Engineer: The target is a STAS domain-containing protein from Pseudomonadota: MISCDGDRCTLQGPLTMDNVVAVLDEGSRLLPTGPRIVVDLAGVTEVDSAAVSLLLEWRRTAQRSGRKVEFANLSANLKSLAALYGVSDLLGG

The starting nanobody, numbered sequentially, is: QVQLVESGGGMVQPGGSLRLSCAASGFTFDDYYESWVRRAPGKGPEWVSTIDSRDGDTYYADSVKGRFTISRDNAKNTLYLQMNSLKPEDTALYYCARLDLFPPSLGPDLHWGQGTQVTVSS

Predicted complex (target, then binder):
């Protein structure tokens, strides 16, 4: 699901209630520990509200460590979900 | 199943104040983001404010910073929006929404209320 090159990671495949716990666990092993990382979502195919919850959890975890996570290439569906929950600004917009 | 009920709306003059409430019922989650979103007449939804229940961090749209304050009473499972220095452009139907934080226990269902009307006019 997750591939990283330096401070940029890409996600591939679905991000839904069915797999989001496993993806969080994979991220705990694979996400870089530098002061700024980029998570590229262009490869994410299917989303539900659990995707929004996961991205917010990654943002919160990084912020508590003094790091910044940026999310790139949010799909139209993911942007719509974020807007429905009022969290678009938290995910970069 | 969680239900959200907004209240506290009404008519006020410009410069006035209102406090909105959003009571959650059904069952209670320990971890969530809660938000206020508003829909002005003839416009799409506009995000107003969000609070993170875990640490109490708050976030505001630029149009309301310094005038609105989001807060929560965990014992009452109730979200608040204190609105001061109200302007005619704040006229809208105000909704609350709840997003379960990780790990989510609900399915992909949207959790929001039916809204409470705020009207600011002379």
């Amino acid at each position: 699901m997750i591939s990283c090159d330096g401070d940029r990671c890409t996600l591939q495949g679905p991000l839904t209630m069915d797999n989001v716990v496993a993806v969080l666990d994979e991220g705990s092993r694979l996400l870089p520990t530098g002061p700024r990382i980029v998570v590229d979502l262009a490869g994410v195919t299917e989303v539900d509200s659990a995707a929004v919850s996961l991205l917010l959890e990654w943002r919160r975890t990084a912020q508590r460590s003094g790091r910044k996570v940026e999310f790139a290439n949010l799909s139209a569906n993911l942007k719509s979900l974020a807007a429905l929950y009022g969290v678009s600004d938290l995910l970069g917009g | 199943q969680v239900q959200l009920v907004e209240s506290g709306g009404g008519m006020v003059q410009p410069g006035g104040s209102l406090r909105l409430s959003c009571a959650a019922s059904g069952f209670t989650f320990d971890d969530y983001y809660e938000s206020w979103v508003r829909r002005a007449p003839g416009k799409g939804p506009e995000w107003v404010s969000t609070i993170d229940s875990r640490d109490g961090d708050t976030y505001y749209a630029d149009s309301v910073k310094g005038r609105f304050t989001i807060s929560r009473d965990n014992a009452k499972n109730t979200l608040y929006l204190q609105m001061n220095s109200l302007k005619p452009e704040d006229t809208a139907l105000y909704y609350c929404a709840r997003l379960d934080l990780f790990p989510p226990s609900l399915g992909p269902d949207l959790h929001w209320g039916q809204g409470t009307q705020v009207t600011v006019s002379s």

Every structure and effect on binding here is computed, not measured.

The first trial is F29→S + S35→F, both in CDR1. What happens?

Analyst: The pair is predicted to strengthen binding and becomes the parent, the design carried forward. Binder position 29 has no stable contact either way. Position 35 trades a hydrogen bond to the backbone of target Y85 for packing against that tyrosine, and binder W47 gains contact with target L84. Aromatic packing may help, but this trial cannot separate the replacements.

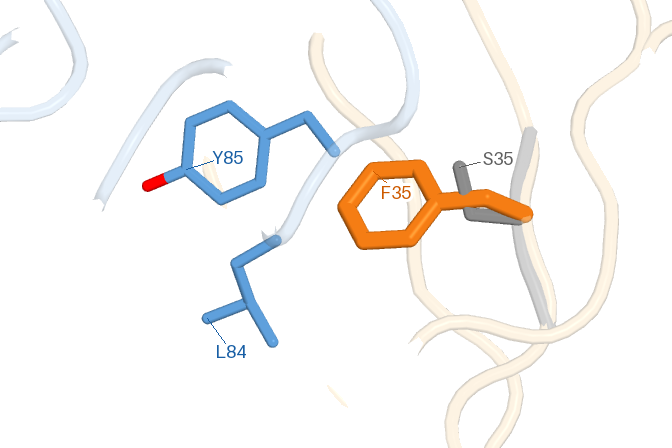
S35→F near target L84 and Y85, with the old side chain gray, the new orange and target residues blue. In every panel, a dashed line is a polar contact in that particular model; a bond that most other predictions lack is treated as absent in the text.

Engineer: What about T50→R + L99→I, in CDR2 and CDR3?

Analyst: The modelled interaction gets much weaker. In the parent, T50 hydrogen-bonds to the backbone of target Y85, and L99 rests against the same residue. The variant has no reliable pose, so the cause is unclear.

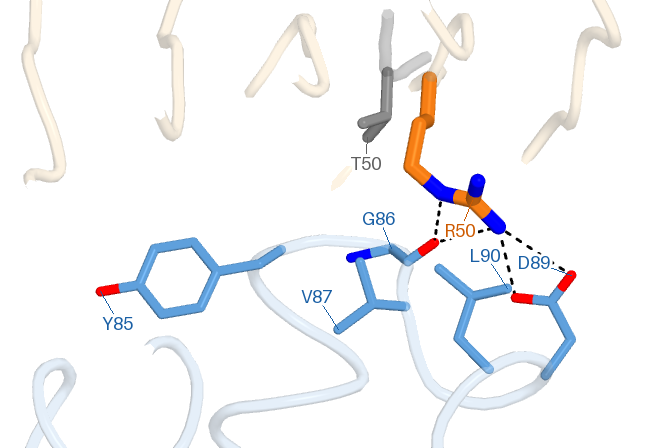
T50→R near target Y85, G86, V87, D89 and L90.

Engineer: And D31→F + L110→F, in CDR1 and CDR3?

Analyst: Together they are computed to be unfavorable. The parent's D31 forms a salt bridge with target R60, while its L110 touches target S49 and Y85. Phenylalanine cannot form that bridge, but the new pose is uncertain and neither replacement can be singled out.

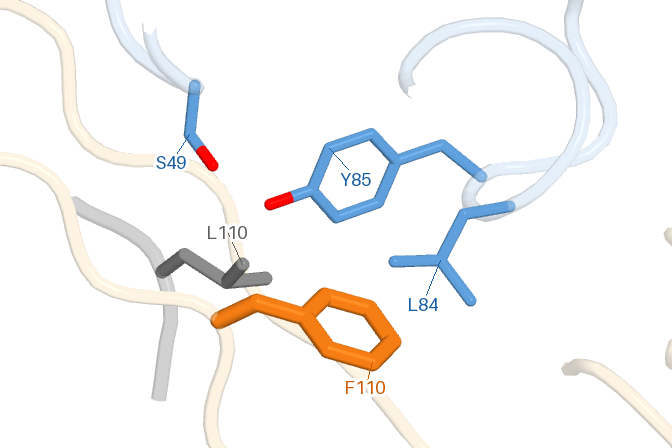
L110→F near target S49, L84 and Y85.

Engineer: What does Y33→T do in CDR1?

Analyst: It is predicted to weaken binding greatly. The tyrosine covers target L56, V87 and L90. Threonine is probably too small to span this hydrophobic patch, though there is no dependable pose to confirm it.

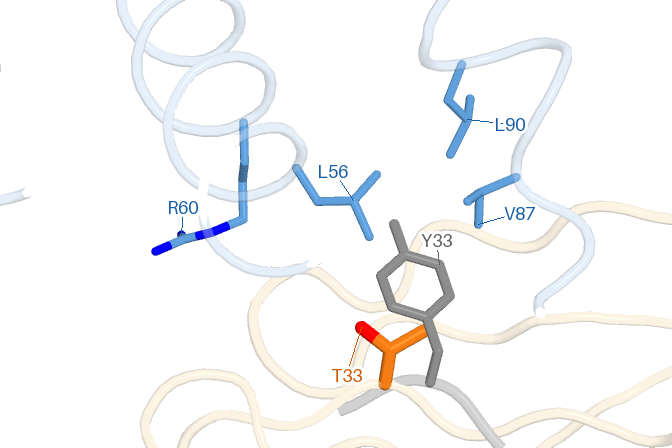
Y33→T near target L56, R60, V87 and L90.

Engineer: How does D109→L in CDR3 fare?

Analyst: The modelled interaction gets much stronger, making this the parent. Aspartate has no lasting contact, whereas leucine lies against target M17 and A50. A nonpolar side chain probably suits those neighbors better than a charge does.

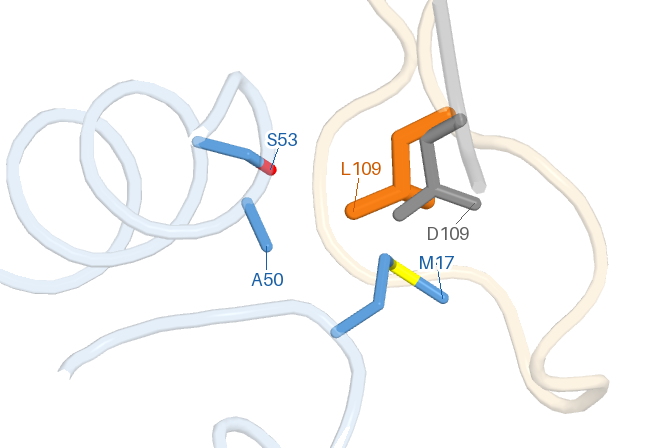
D109→L near target M17, A50 and S53.

Engineer: And next door, L110→Q?

Analyst: That is predicted to be strongly deleterious. Glutamine still touches target Y85 and adds a hydrogen bond to it, but loses leucine's contact with target S49. The salt bridge from binder D52 to target R60 also disappears. The new bond apparently cannot repay those losses.

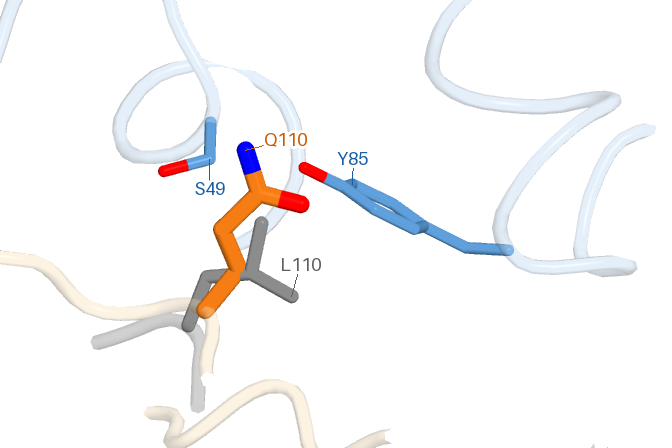
L110→Q near target S49 and Y85.

Engineer: What comes of F35→M?

Analyst: Predicted binding is far weaker. Both side chains meet target Y85, so the contacts alone don't explain it. A flat, rigid ring may fit there better than a flexible chain.

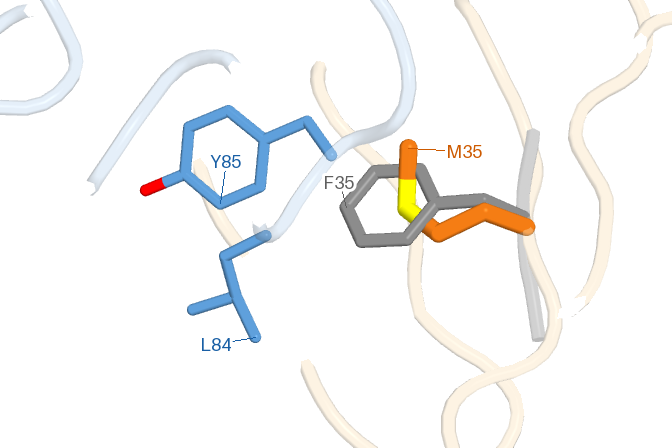
F35→M near target L84 and Y85.

Engineer: How about R54→Y in CDR2?

Analyst: It is computed to be highly favorable and joins the parent. Arginine holds a positive charge close to target R60. Tyrosine keeps the contact with R60, presumably without the repulsion, and reaches target Q63. Elsewhere, binder D31 gains a salt bridge to target R64, binder Y33 a hydrogen bond to R60, and binder T50 a contact with target G86.

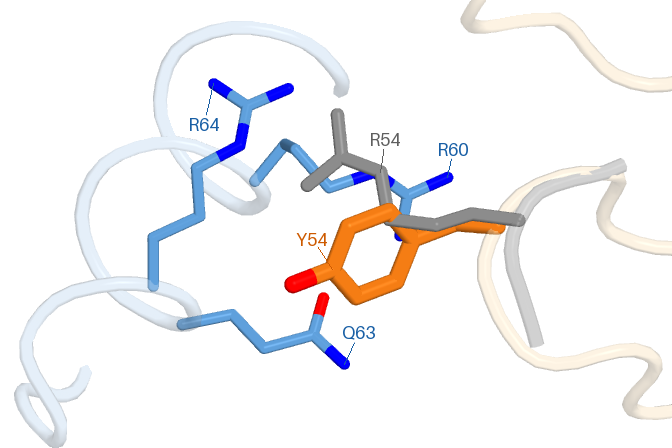
R54→Y near target R60, Q63 and R64.

Engineer: What does G107→E do in CDR3?

Analyst: It is predicted to be about neutral, so the parent keeps glycine. Glutamate settles against target M17, which glycine only grazes, but binder Y54 loses target Q63. The two changes may offset each other.

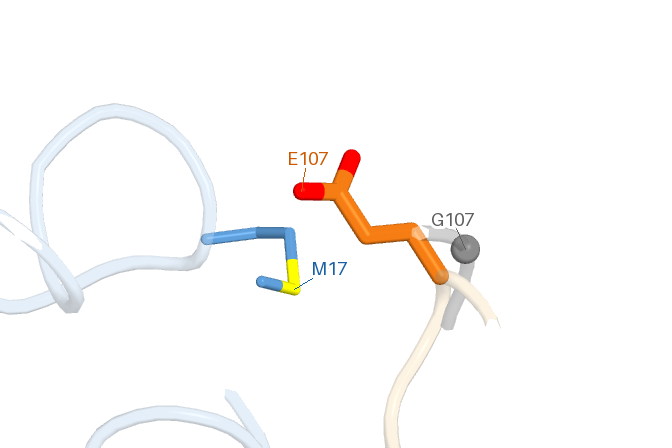
G107→E near target M17.

Engineer: And L109→Q?

Analyst: The modelled interaction weakens. Glutamine gives up leucine's contacts with target M17 and A50, and binder L99 loses target V52 and S53. Binder P108 picks up target M17 and V20, apparently too little to compensate.

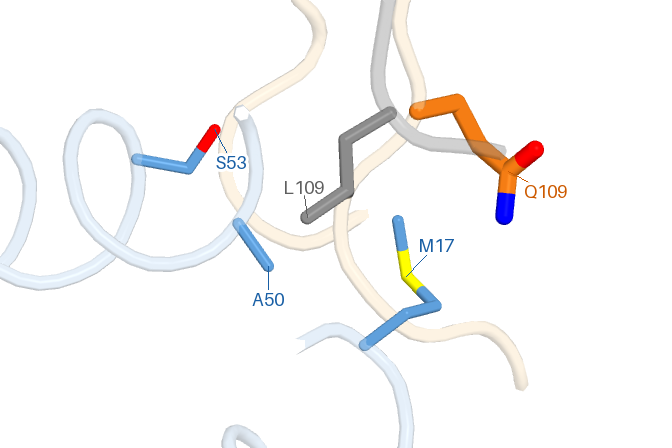
L109→Q near target M17, A50 and S53.

Engineer: What about L109→D, the starting residue?

Analyst: It is predicted to weaken binding too. Aspartate finds no stable partner, and binder L99 loses target V52, S53 and Y85. Both polar replacements suggest that the surface at target M17 and A50 prefers a hydrophobic side chain.

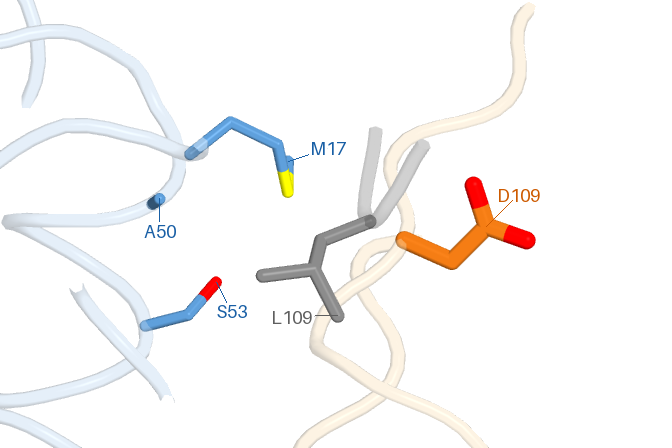
L109→D near target M17, A50 and S53.

Engineer: How does F35→S + Y54→I turn out?

Analyst: The pair is computed to be very unfavorable. Serine exchanges ring packing on target Y85 for a hydrogen bond to its backbone, while isoleucine keeps target R60 but misses Q63. Either change could contribute.

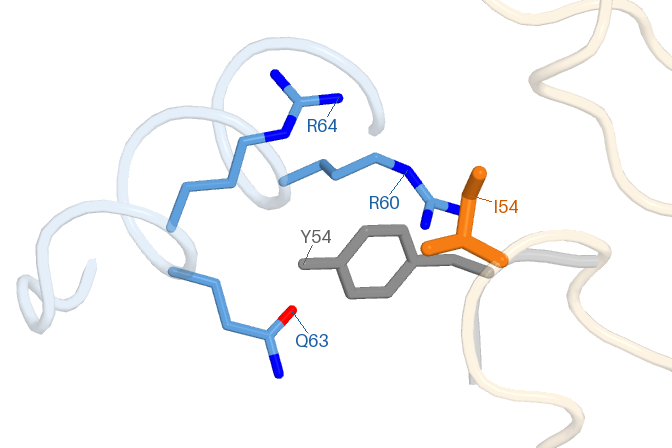
Y54→I near target R60, Q63 and R64.

Engineer: And F35→S alone?

Analyst: Modelled binding again gets much weaker. The hydrogen bond to target Y85 returns, but binder V37 and W47 lose target L84, and binder Y33 loses its bond to target R60. This isolates position 35, where the ring seems both to cover Y85 and to help seat the nearby framework.

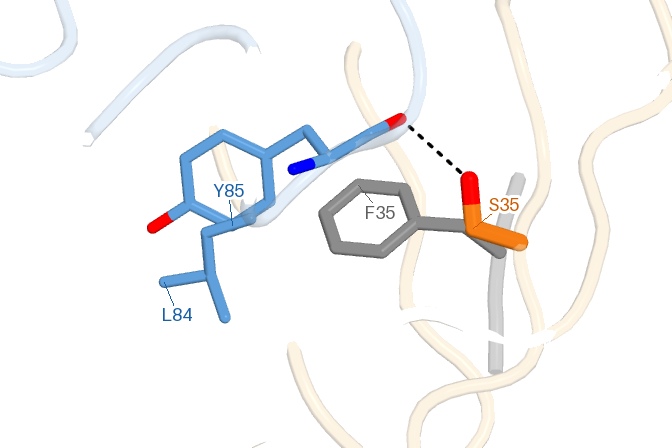
F35→S near target L84 and Y85.

Engineer: What happens with F102→H in CDR3?

Analyst: It is predicted to be deleterious. Phenylalanine nestles among the target's helical residues V20, L24, S53, L54 and E57. Histidine retains only E57, touching it and hydrogen-bonding to it. The smaller, more polar ring probably matches this largely hydrophobic site poorly.

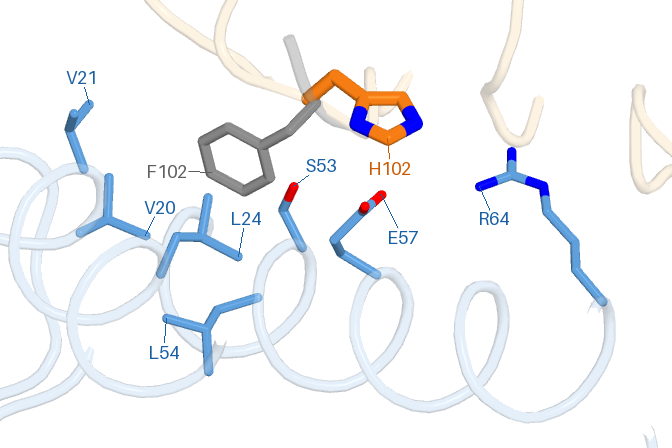
F102→H near target V20, L24, S53, L54 and E57.

Engineer: And its neighbor, L101→R?

Analyst: Predicted binding weakens sharply. Leucine lies against target S53 and L56, whereas arginine puts its charge near target R60 and R64, and binder D31 loses its salt bridge to R60. Repulsion and lost packing are both plausible causes.

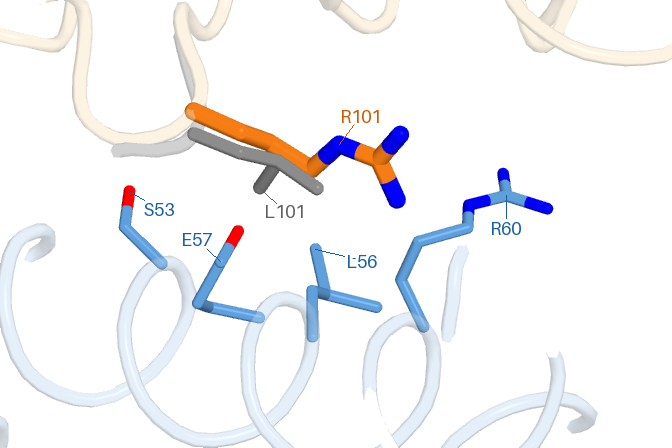
L101→R near target S53, L56, E57 and R60.

Engineer: What about F102→W?

Analyst: That is computed to be strongly unfavorable. Tryptophan touches target V21 and L24 but loses V20, S53, L54 and E57, including the hydrogen bond from the binder's backbone to E57. It may be too bulky to sit where phenylalanine does.

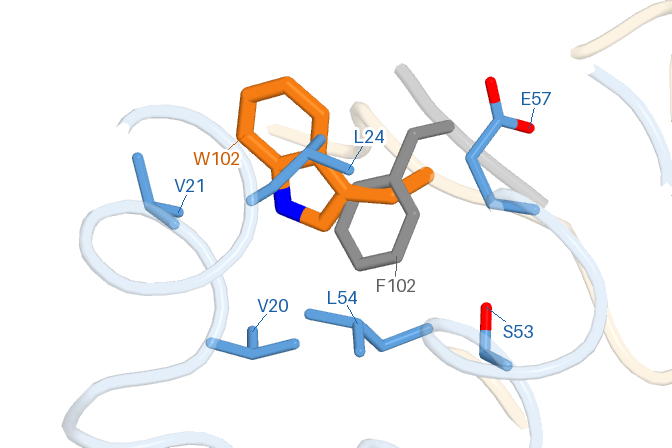
F102→W near target V20, V21, L24, S53, L54 and E57.

Engineer: Which design is best overall?

Analyst: The parent carrying F29→S + S35→F + R54→Y + D109→L. It has a confidently modelled interface and is predicted to bind much more strongly than the start: QVQLVESGGGMVQPGGSLRLSCAASGFTSDDYYEFWVRRAPGKGPEWVSTIDSYDGDTYYADSVKGRFTISRDNAKNTLYLQMNSLKPEDTALYYCARLDLFPPSLGPLLHWGQGTQVTVSS

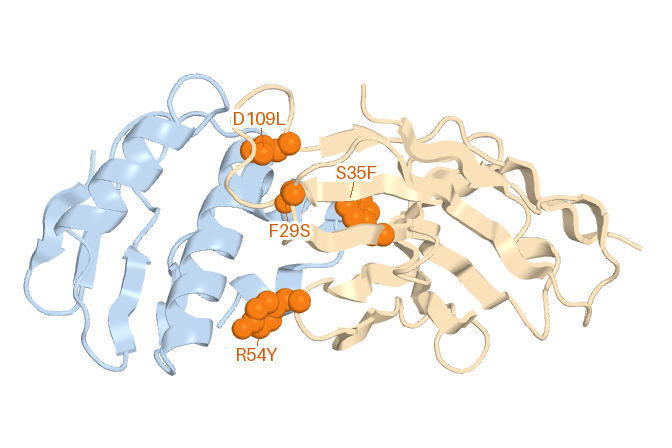
The final complex, with the target pale blue, the binder pale orange and side chains that differ from the start as orange spheres.

Engineer: So what does this target want from a binder?

Analyst: The predictions favor well-fitted hydrophobic side chains. The binder's aromatic anchors are F35 on target Y85, Y33 across target L56, V87 and L90, and F102 among target V20, L24 and L54. Leucine suits binder position 109 against target M17 and A50, 110 against target S49 and Y85, and 101 against target S53 and L56. Around target R60 and R64, the favored design has an uncharged Y54 and salt bridges from D31 and D52.

The predictions argue against positive charge near those arginines, polar replacements for those leucines, and losing the rings at binder positions 33 and 35. At 102, neither a smaller polar ring nor a larger one matches phenylalanine. At 35 and 110, a hydrogen bond gained at the expense of packing is computed to be a poor trade.